A nanobody against archaeal ribosomal protein eL30

The target is the large ribosomal subunit protein eL30 from Archaea: MDFEKAIEDAVQTGEVKIGSNETIETLENETAELVITANNCPIEIDQQITQLAIEKEIKVIELNTSNYELGALCGRPHSVAALSIVDPGKSRILGVQEITGEINE

The starting nanobody, numbered sequentially along its chain, is: EVQLVESGGGLVKPGGSLRLSCAASGFTFGTYSSFWFRQAPGKEREFVSAIRPGGPLHYADSVKGRFTISRDNAKNSLYLQMNSLRAEDTAVYYCVTRVIVRGAGFVYWGQGTLVTVSS

Here is the predicted structure of the unmutated complex.
Amino acid sequence: MDFEKAIEDAVQTGEVKIGSNETIETLENETAELVITANNCPIEIDQQITQLAIEKEIKVIELNTSNYELGALCGRPHSVAALSIVDPGKSRILGVQEITGEINE
Amino acid sequence: EVQLVESGGGLVKPGGSLRLSCAASGFTFGTYSSFWFRQAPGKEREFVSAIRPGGPLHYADSVKGRFTISRDNAKNSLYLQMNSLRAEDTAVYYCVTRVIVRGAGFVYWGQGTLVTVSS
Repeated sequence: MDFEKAIEDAVQTGEVKIGSNETIETLENETAELVITANNCPIEIDQQITQLAIEKEIKVIELNTSNYELGALCGRPHSVAALSIVDPGKSRILGVQEITGEINE
Repeated sequence: EVQLVESGGGLVKPGGSLRLSCAASGFTFGTYSSFWFRQAPGKEREFVSAIRPGGPLHYADSVKGRFTISRDNAKNSLYLQMNSLRAEDTAVYYCVTRVIVRGAGFVYWGQGTLVTVSS
């Protein structure tokens, strides 16, 4: 799966909460279906996301992209350390059980 | 399957040292961020240390200078060297990783290993 393309599709067609505070809020209230972090997400944020994801059983993907690049994928003029997929829209970002061919191997 | 097994916990006097180990199967450390978290009785789980792909290391302020996280890719293991242990370090310590398996990202943790620091 091309995660960068999938993120762009979710931003354009779904509901994505962009930013660290927004992401944490969706974990706390359990509206997040999937959380995405940049490879340089500040540790204070990243450890909170990890703790909440464990408690709430929400998936987290760490991309091999910087927060600058992730911001660009979101169409934002600033860095984005984390984002939350609330509704994927037309995106296949939610992973394994929605993408049967790739999921099986 | 992804499995994480912590070991190396035990009873130690204040000022002592322990080395925790986390053996992984089903994935390779070094590709993903890995963490140590701990949970003291009656308290919330808290961050202790992290190691990122490529090697950047992070520590909670309360353990900085006393604990050292490391990774041995040949043994597929994560370690936490704990020196100058204090009573407040008493907790169950958890190895945590985030992996991508078959196109999905997951957070995995082990069963934990107990560290008791007591006179």

Every outcome here rests on scoring the interface of a predicted structure, so structures and outcomes alike are computed, not measured.

The first variant, V101Y, replaces a CDR3 valine that has no lasting contact with the target. It scores above the starting design and becomes the parent, the design on which further substitutions are made. Tyr101 lies against target Val96 and Ile99, and the pose shifts, bringing binder Ala104 onto target Phe3. The larger ring probably reaches a hydrophobic patch that valine cannot.

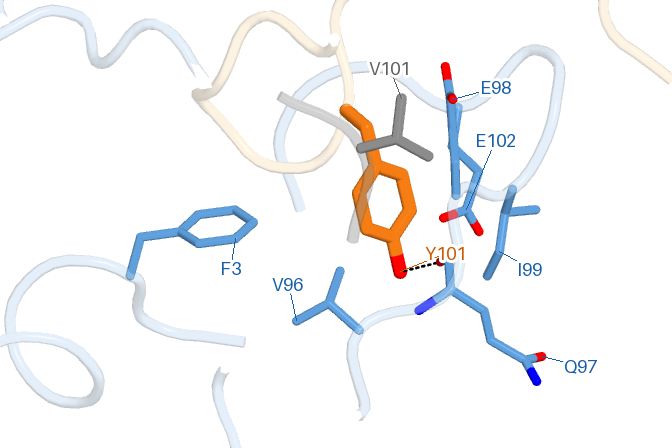
V101Y, with the old binder overlaid on the new pose, shows the old side chain in gray, the new in orange, and target residues including Val96 and Ile99 in blue. Each close-up shows one of several predicted models, with close polar atoms joined by dashes; the text follows the consensus of the predictions, so the two can differ.

G55R/A104L/G105Y alters Gly55 in CDR2, which is free of the target; Ala104, which touches target Phe3; and Gly105, whose backbone hydrogen-bonds to that of target Glu62. The modelled interface deteriorates sharply. No reliable pose emerges, so there are no contacts to show which substitution is responsible.

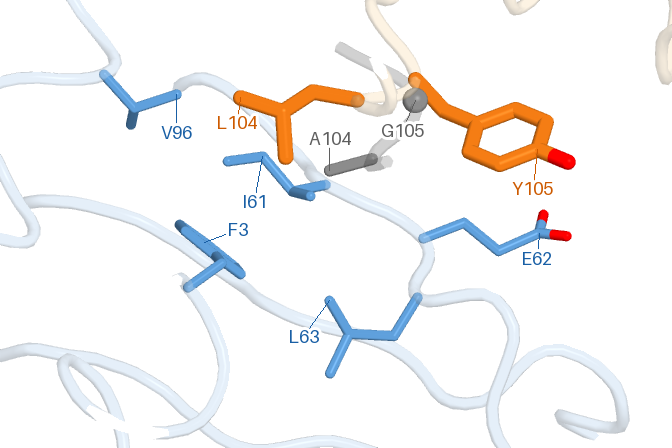
G105Y and A104L are shown with target Phe3, Ile61 and Glu62.

A104L alone enlarges the side chain facing target Phe3. The variant scores about level with the parent and is not kept. Leucine adds a contact with target Ile61, so there appears to be room for it, though it brings no clear gain here.

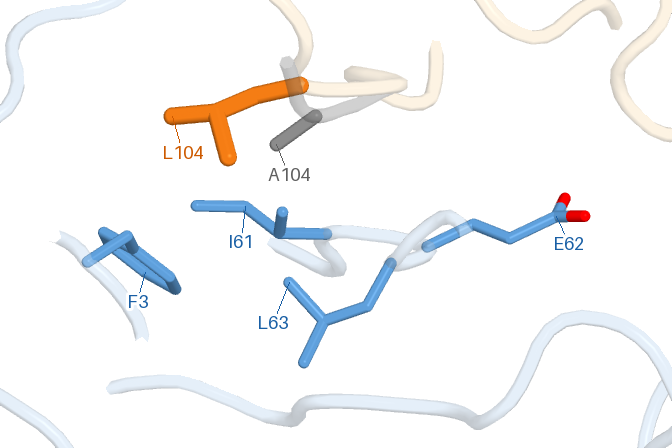
A104L is shown beside target Phe3 and Ile61.

G105Y alone puts a ring on the glycine paired with target Glu62. This variant scores far below the parent and cannot be placed with confidence. In this setting, tyrosine may disturb how CDR3 lies along the target strand, which could also account for the triple substitution's result.

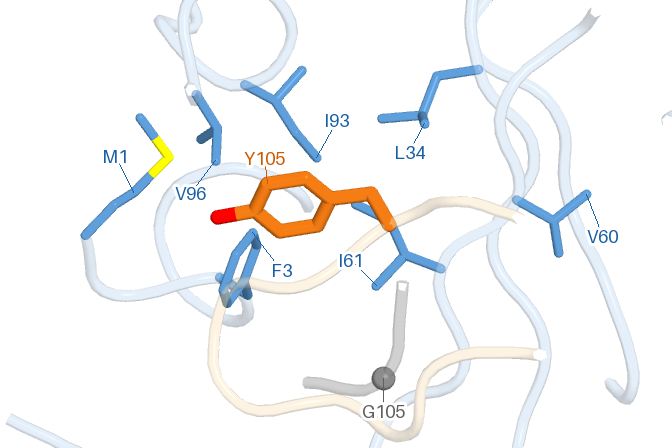
G105Y is overlaid on the parent's pose, with target Phe3, Val60 and Ile61.

G55R/G105Y/V107T combines the two glycine substitutions with one at Val107, which rests on target Val60 and pairs with its backbone. The modelled interface improves, and all three are carried forward. Arg55 hydrogen-bonds to the backbone of target Asn39, and Thr107 to that of target Val60. Tyr105 keeps the backbone bond to target Glu62 and now also lies against that residue. Threonine is shaped like valine but carries a hydroxyl, which may secure the strand pairing enough to accommodate the tyrosine.

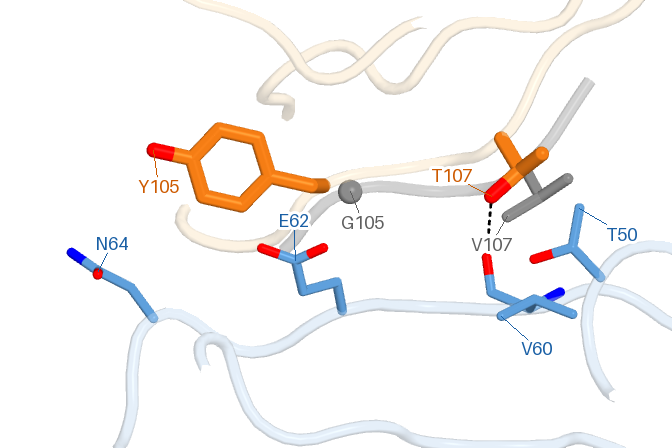
G105Y and V107T appear with target Val60, Glu62 and Asn64.

T107V removes that hydroxyl from beside the backbone of target Val60. The variant falls far below the parent, with no dependable pose. Threonine therefore matters in this background: Arg55 without it does not make Tyr105 acceptable.

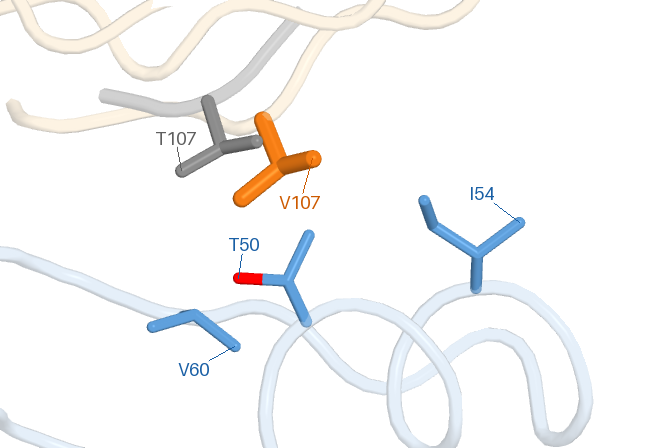
T107V is shown with target Thr50, Ile54 and Val60.

A104L is now made in the parent carrying Tyr105 and Thr107, where the alanine still touches target Phe3. It scores above the parent and is retained. Leu104 spans target Phe3 and Ile61, plausibly burying more hydrophobic surface. It makes the same contacts in the earlier, neutral variant, so these alone do not explain the difference.

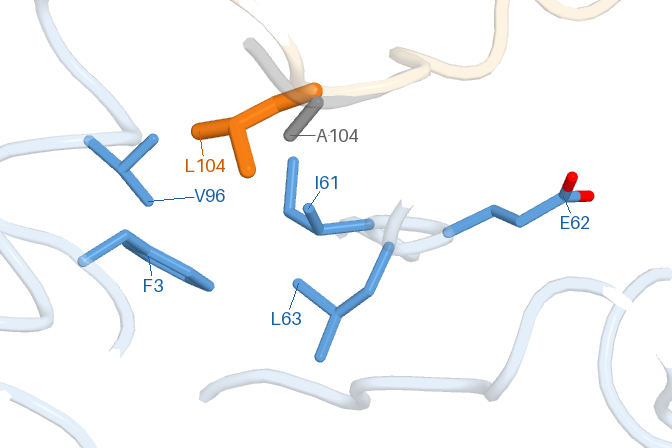
A104L appears among target Phe3, Ile61 and Leu63.

Y105N/F106L/T107N changes a continuous stretch of CDR3. Tyr105 contacts target Glu62 and Asn64, Phe106 lies on target Ile61, Val96 and Thr100, and Thr107 bonds to target Val60. The modelled interface deteriorates severely, leaving the pose uncertain. Losing both rings and the threonine probably undermines the strand pairing, though their effects cannot be separated.

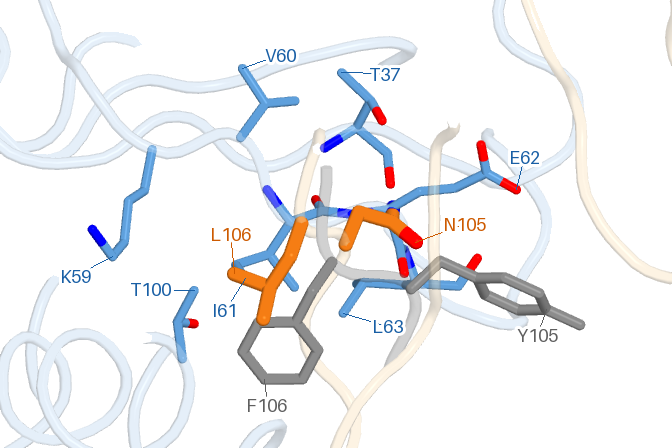
Y105N and F106L are overlaid on the parent's pose, with target Val60, Ile61 and Glu62.

F29L shrinks a CDR1 residue that has no persistent target contact. The modelled interface is essentially unchanged, and Phe29 stays. Leucine also remains off the target, which probably explains the indifference.

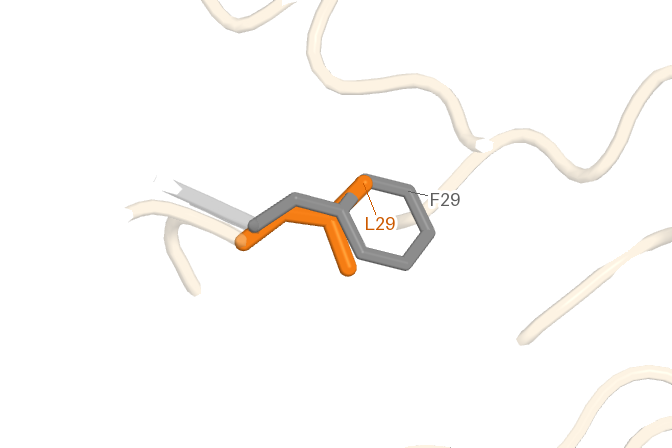
F29L is shown with no target residue near enough to draw.

In R55Q/L57I/I100A, Arg55 only grazes target Asn39, Asn40 and Cys41, while binder Leu57 and Ile100 make no stable contact. The variant scores above the parent and replaces it. None of the new residues engages the target steadily, so the contacts leave the gain unexplained.

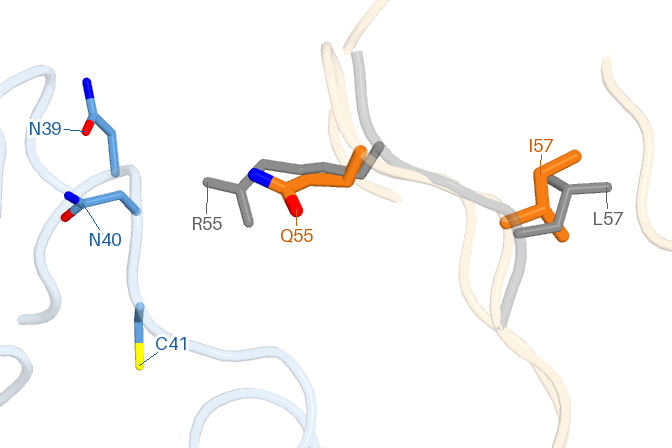
R55Q and L57I are shown with target Asn39, Asn40 and Cys41.

F106W enlarges the ring lying on target Ile61 and Val96. It scores much like the parent, which is kept. Tryptophan preserves both contacts and extends to target Gln97 and Glu98, polar residues that may offer little reward for being covered.

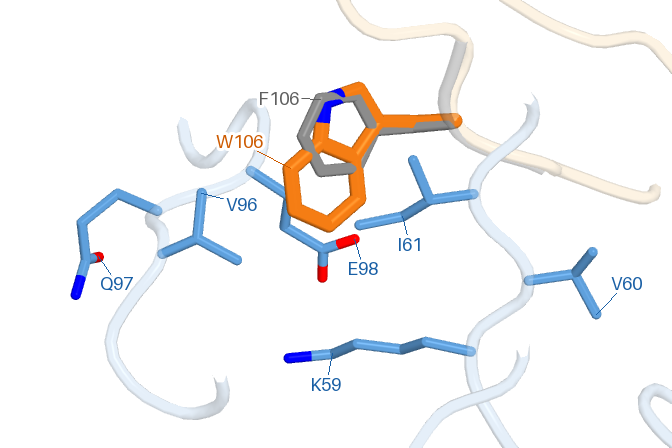
F106W appears with target Ile61, Val96, Gln97 and Glu98.

A100S/R102S/Y105A alters the noncontacting Ala100, the arginine that brushes target Glu105, and the tyrosine on target Glu62 and Asn64. The modelled interface deteriorates. Ala105 keeps the backbone bond and some packing at target Glu62 but no longer reaches Asn64, and neither serine holds a contact. The missing ring is a likely cause, although it is not tested alone.

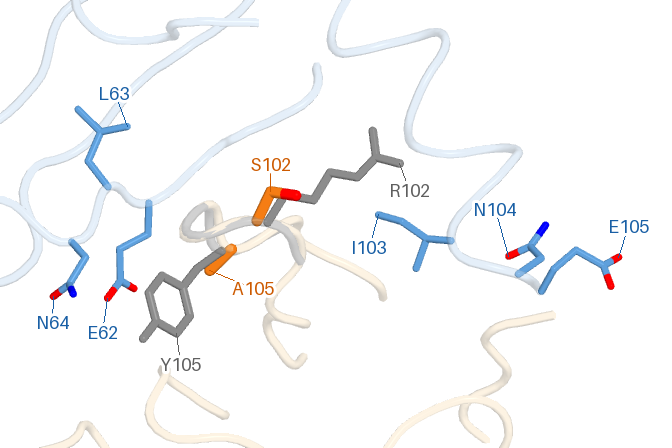
Y105A and R102S are shown with target Glu62, Asn64 and Glu105.

L104A trims the leucine spanning target Phe3 and Ile61. The result scores below the parent. Alanine reaches only Phe3, and binder Tyr105 loses touch with target Asn64, suggesting that leucine both fills a hydrophobic site and helps position its neighbor.

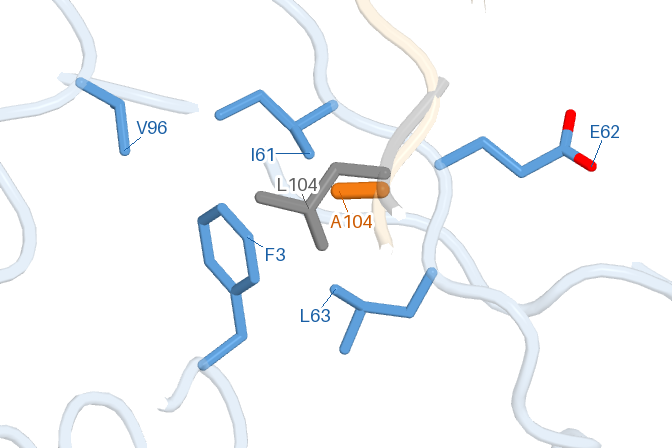
L104A is shown beside target Phe3 and Ile61.

R102S/L104A/Y105A shortens that leucine together with the arginine near target Glu105 and the tyrosine over target Glu62 and Asn64. Here the modelled interface deteriorates greatly. Ser102 merely skims target Phe3, Ala104 misses target Ile61, and Ala105 retains only its backbone bond. Strand pairing seems insufficient without side-chain packing around it.

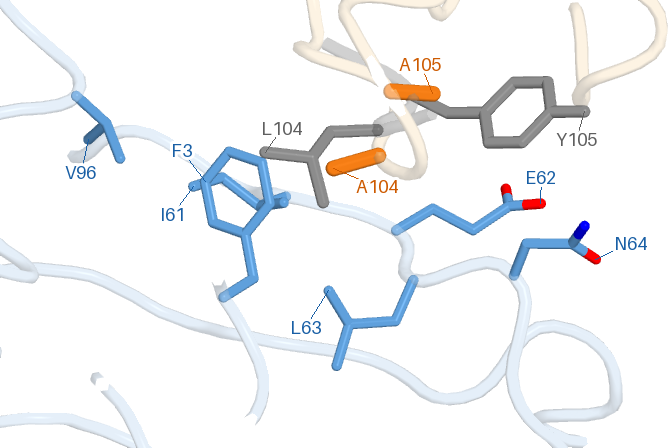
Y105A and L104A appear with target Phe3, Ile61, Glu62 and Asn64.

F35T/R52K/V96Y changes residues facing a target helix. Phe35 rests on target Asp46, and binder Val96 on target Ile54. Arg52 forms a salt bridge with target Asp46, touches Ile43 and hydrogen-bonds to the backbone of Cys41. The variant scores far below the parent. In a shifted pose, Thr35 loses contact and Tyr96 meets target Thr50. Lys52 pairs with target Asp46 and Glu62 but lacks the bond to Cys41, so preserving charge apparently cannot offset the combined changes in shape.

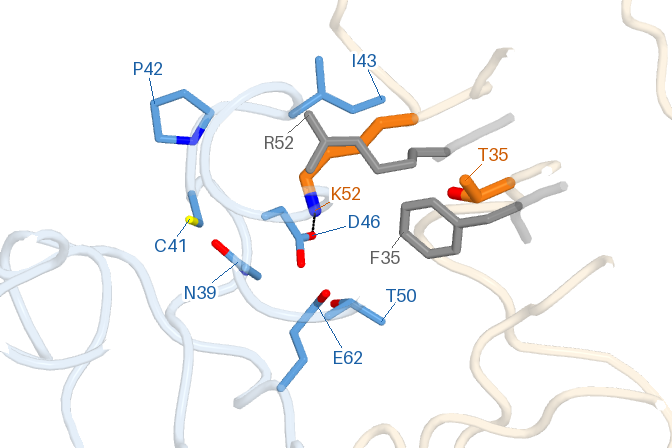
R52K and F35T are shown with target Cys41, Ile43, Asp46 and Glu62.

R52D/V99S/Y108R reverses the charge facing target Asp46 and also replaces Val99, which lacks a steady contact, and Tyr108, which lightly touches target Ile99. The modelled interface deteriorates drastically, and no trustworthy pose remains. Repulsion between Asp52 and target Asp46 is a reasonable explanation, though the other substitutions may contribute.

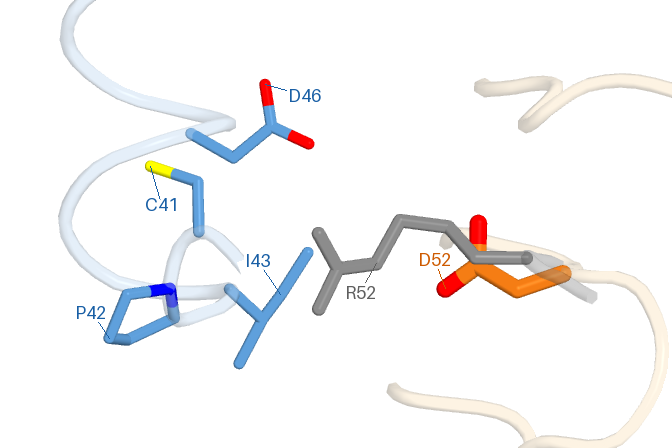
R52D is overlaid on the parent's pose, with target Cys41, Ile43 and Asp46.

H58M exchanges the CDR2 ring resting on target Ile43 for a flexible chain. It scores far below the parent. Methionine touches more of the target, at Ile43, Glu44 and Gln47, but Arg52 loses its bond to target Cys41, and framework Phe37 and Arg45 lose packing on target Gln47 and Gln51, respectively. The new contacts seem to displace more valuable ones.

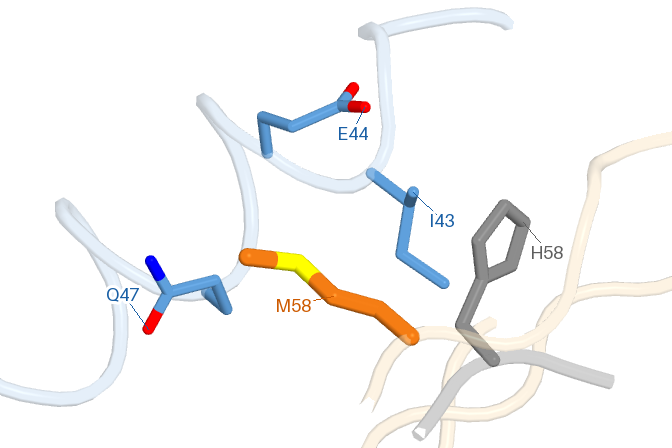
H58M appears with target Ile43, Glu44 and Gln47.

V99L/L104A/Y105S replaces the noncontacting Val99, the leucine on target Phe3 and Ile61, and the tyrosine on target Glu62 and Asn64. The modelled interface deteriorates steeply. Leu99 finds no partner, Ala104 touches only target Phe3, and Ser105 keeps just the backbone bond. Lost packing at both 104 and 105 is again the likely cause.

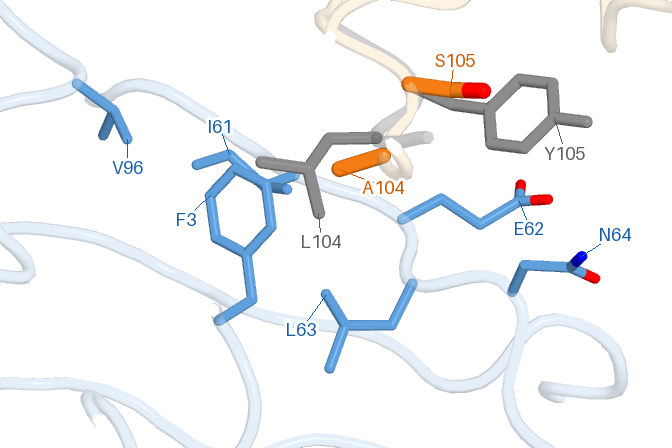
L104A and Y105S are shown with target Phe3, Ile61, Glu62 and Asn64.

The best design overall carries G55Q/L57I/I100A/V101Y/A104L/G105Y/V107T, scores far above the start and has a confidently predicted interface. Its sequence is: EVQLVESGGGLVKPGGSLRLSCAASGFTFGTYSSFWFRQAPGKEREFVSAIRPGQPIHYADSVKGRFTISRDNAKNSLYLQMNSLRAEDTAVYYCVTRVAYRGLYFTYWGQGTLVTVSS

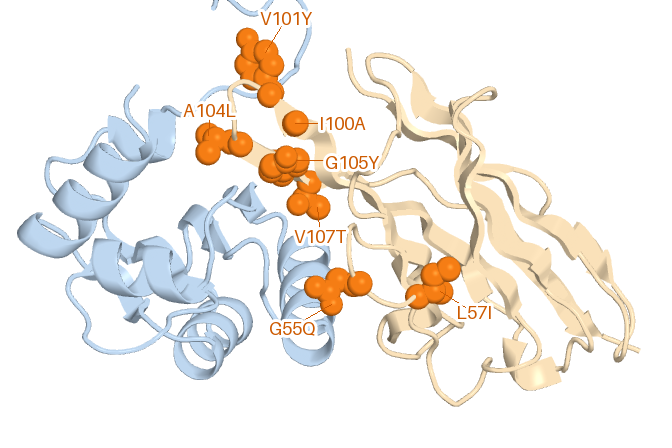
The final complex shows the target in pale blue and the binder in pale orange, with side chains that differ from the start as orange spheres.

The predictions favor a binder whose CDR3 pairs with the backbone of the target strand from Val60 to Glu62 and packs around it. Tyrosine at 101 reaches target Ile99 and Ile103, leucine at 104 covers target Phe3 and Ile61, and either phenylalanine or tryptophan at 106 suits target Ile61 and Val96. Tyrosine at 105 lies over target Glu62 and Asn64, but is favored only in variants that also have threonine at 107.

Along the target helix, the models favor keeping the starting residues. Arg52 and Arg98 complement target Asp46, with Arg98 also pairing with target Glu62. His58 meets target Ile43, while binder Phe35, Phe37, Phe47, Val96 and Trp109 cover the helix from Asp46 to Ile54. The predictions disfavor methionine at 58, valine at 107 alongside Tyr105, and shrinking 104 and 105 together. Replacing Arg52 also looks unfavorable, although that evidence comes only from combined substitutions.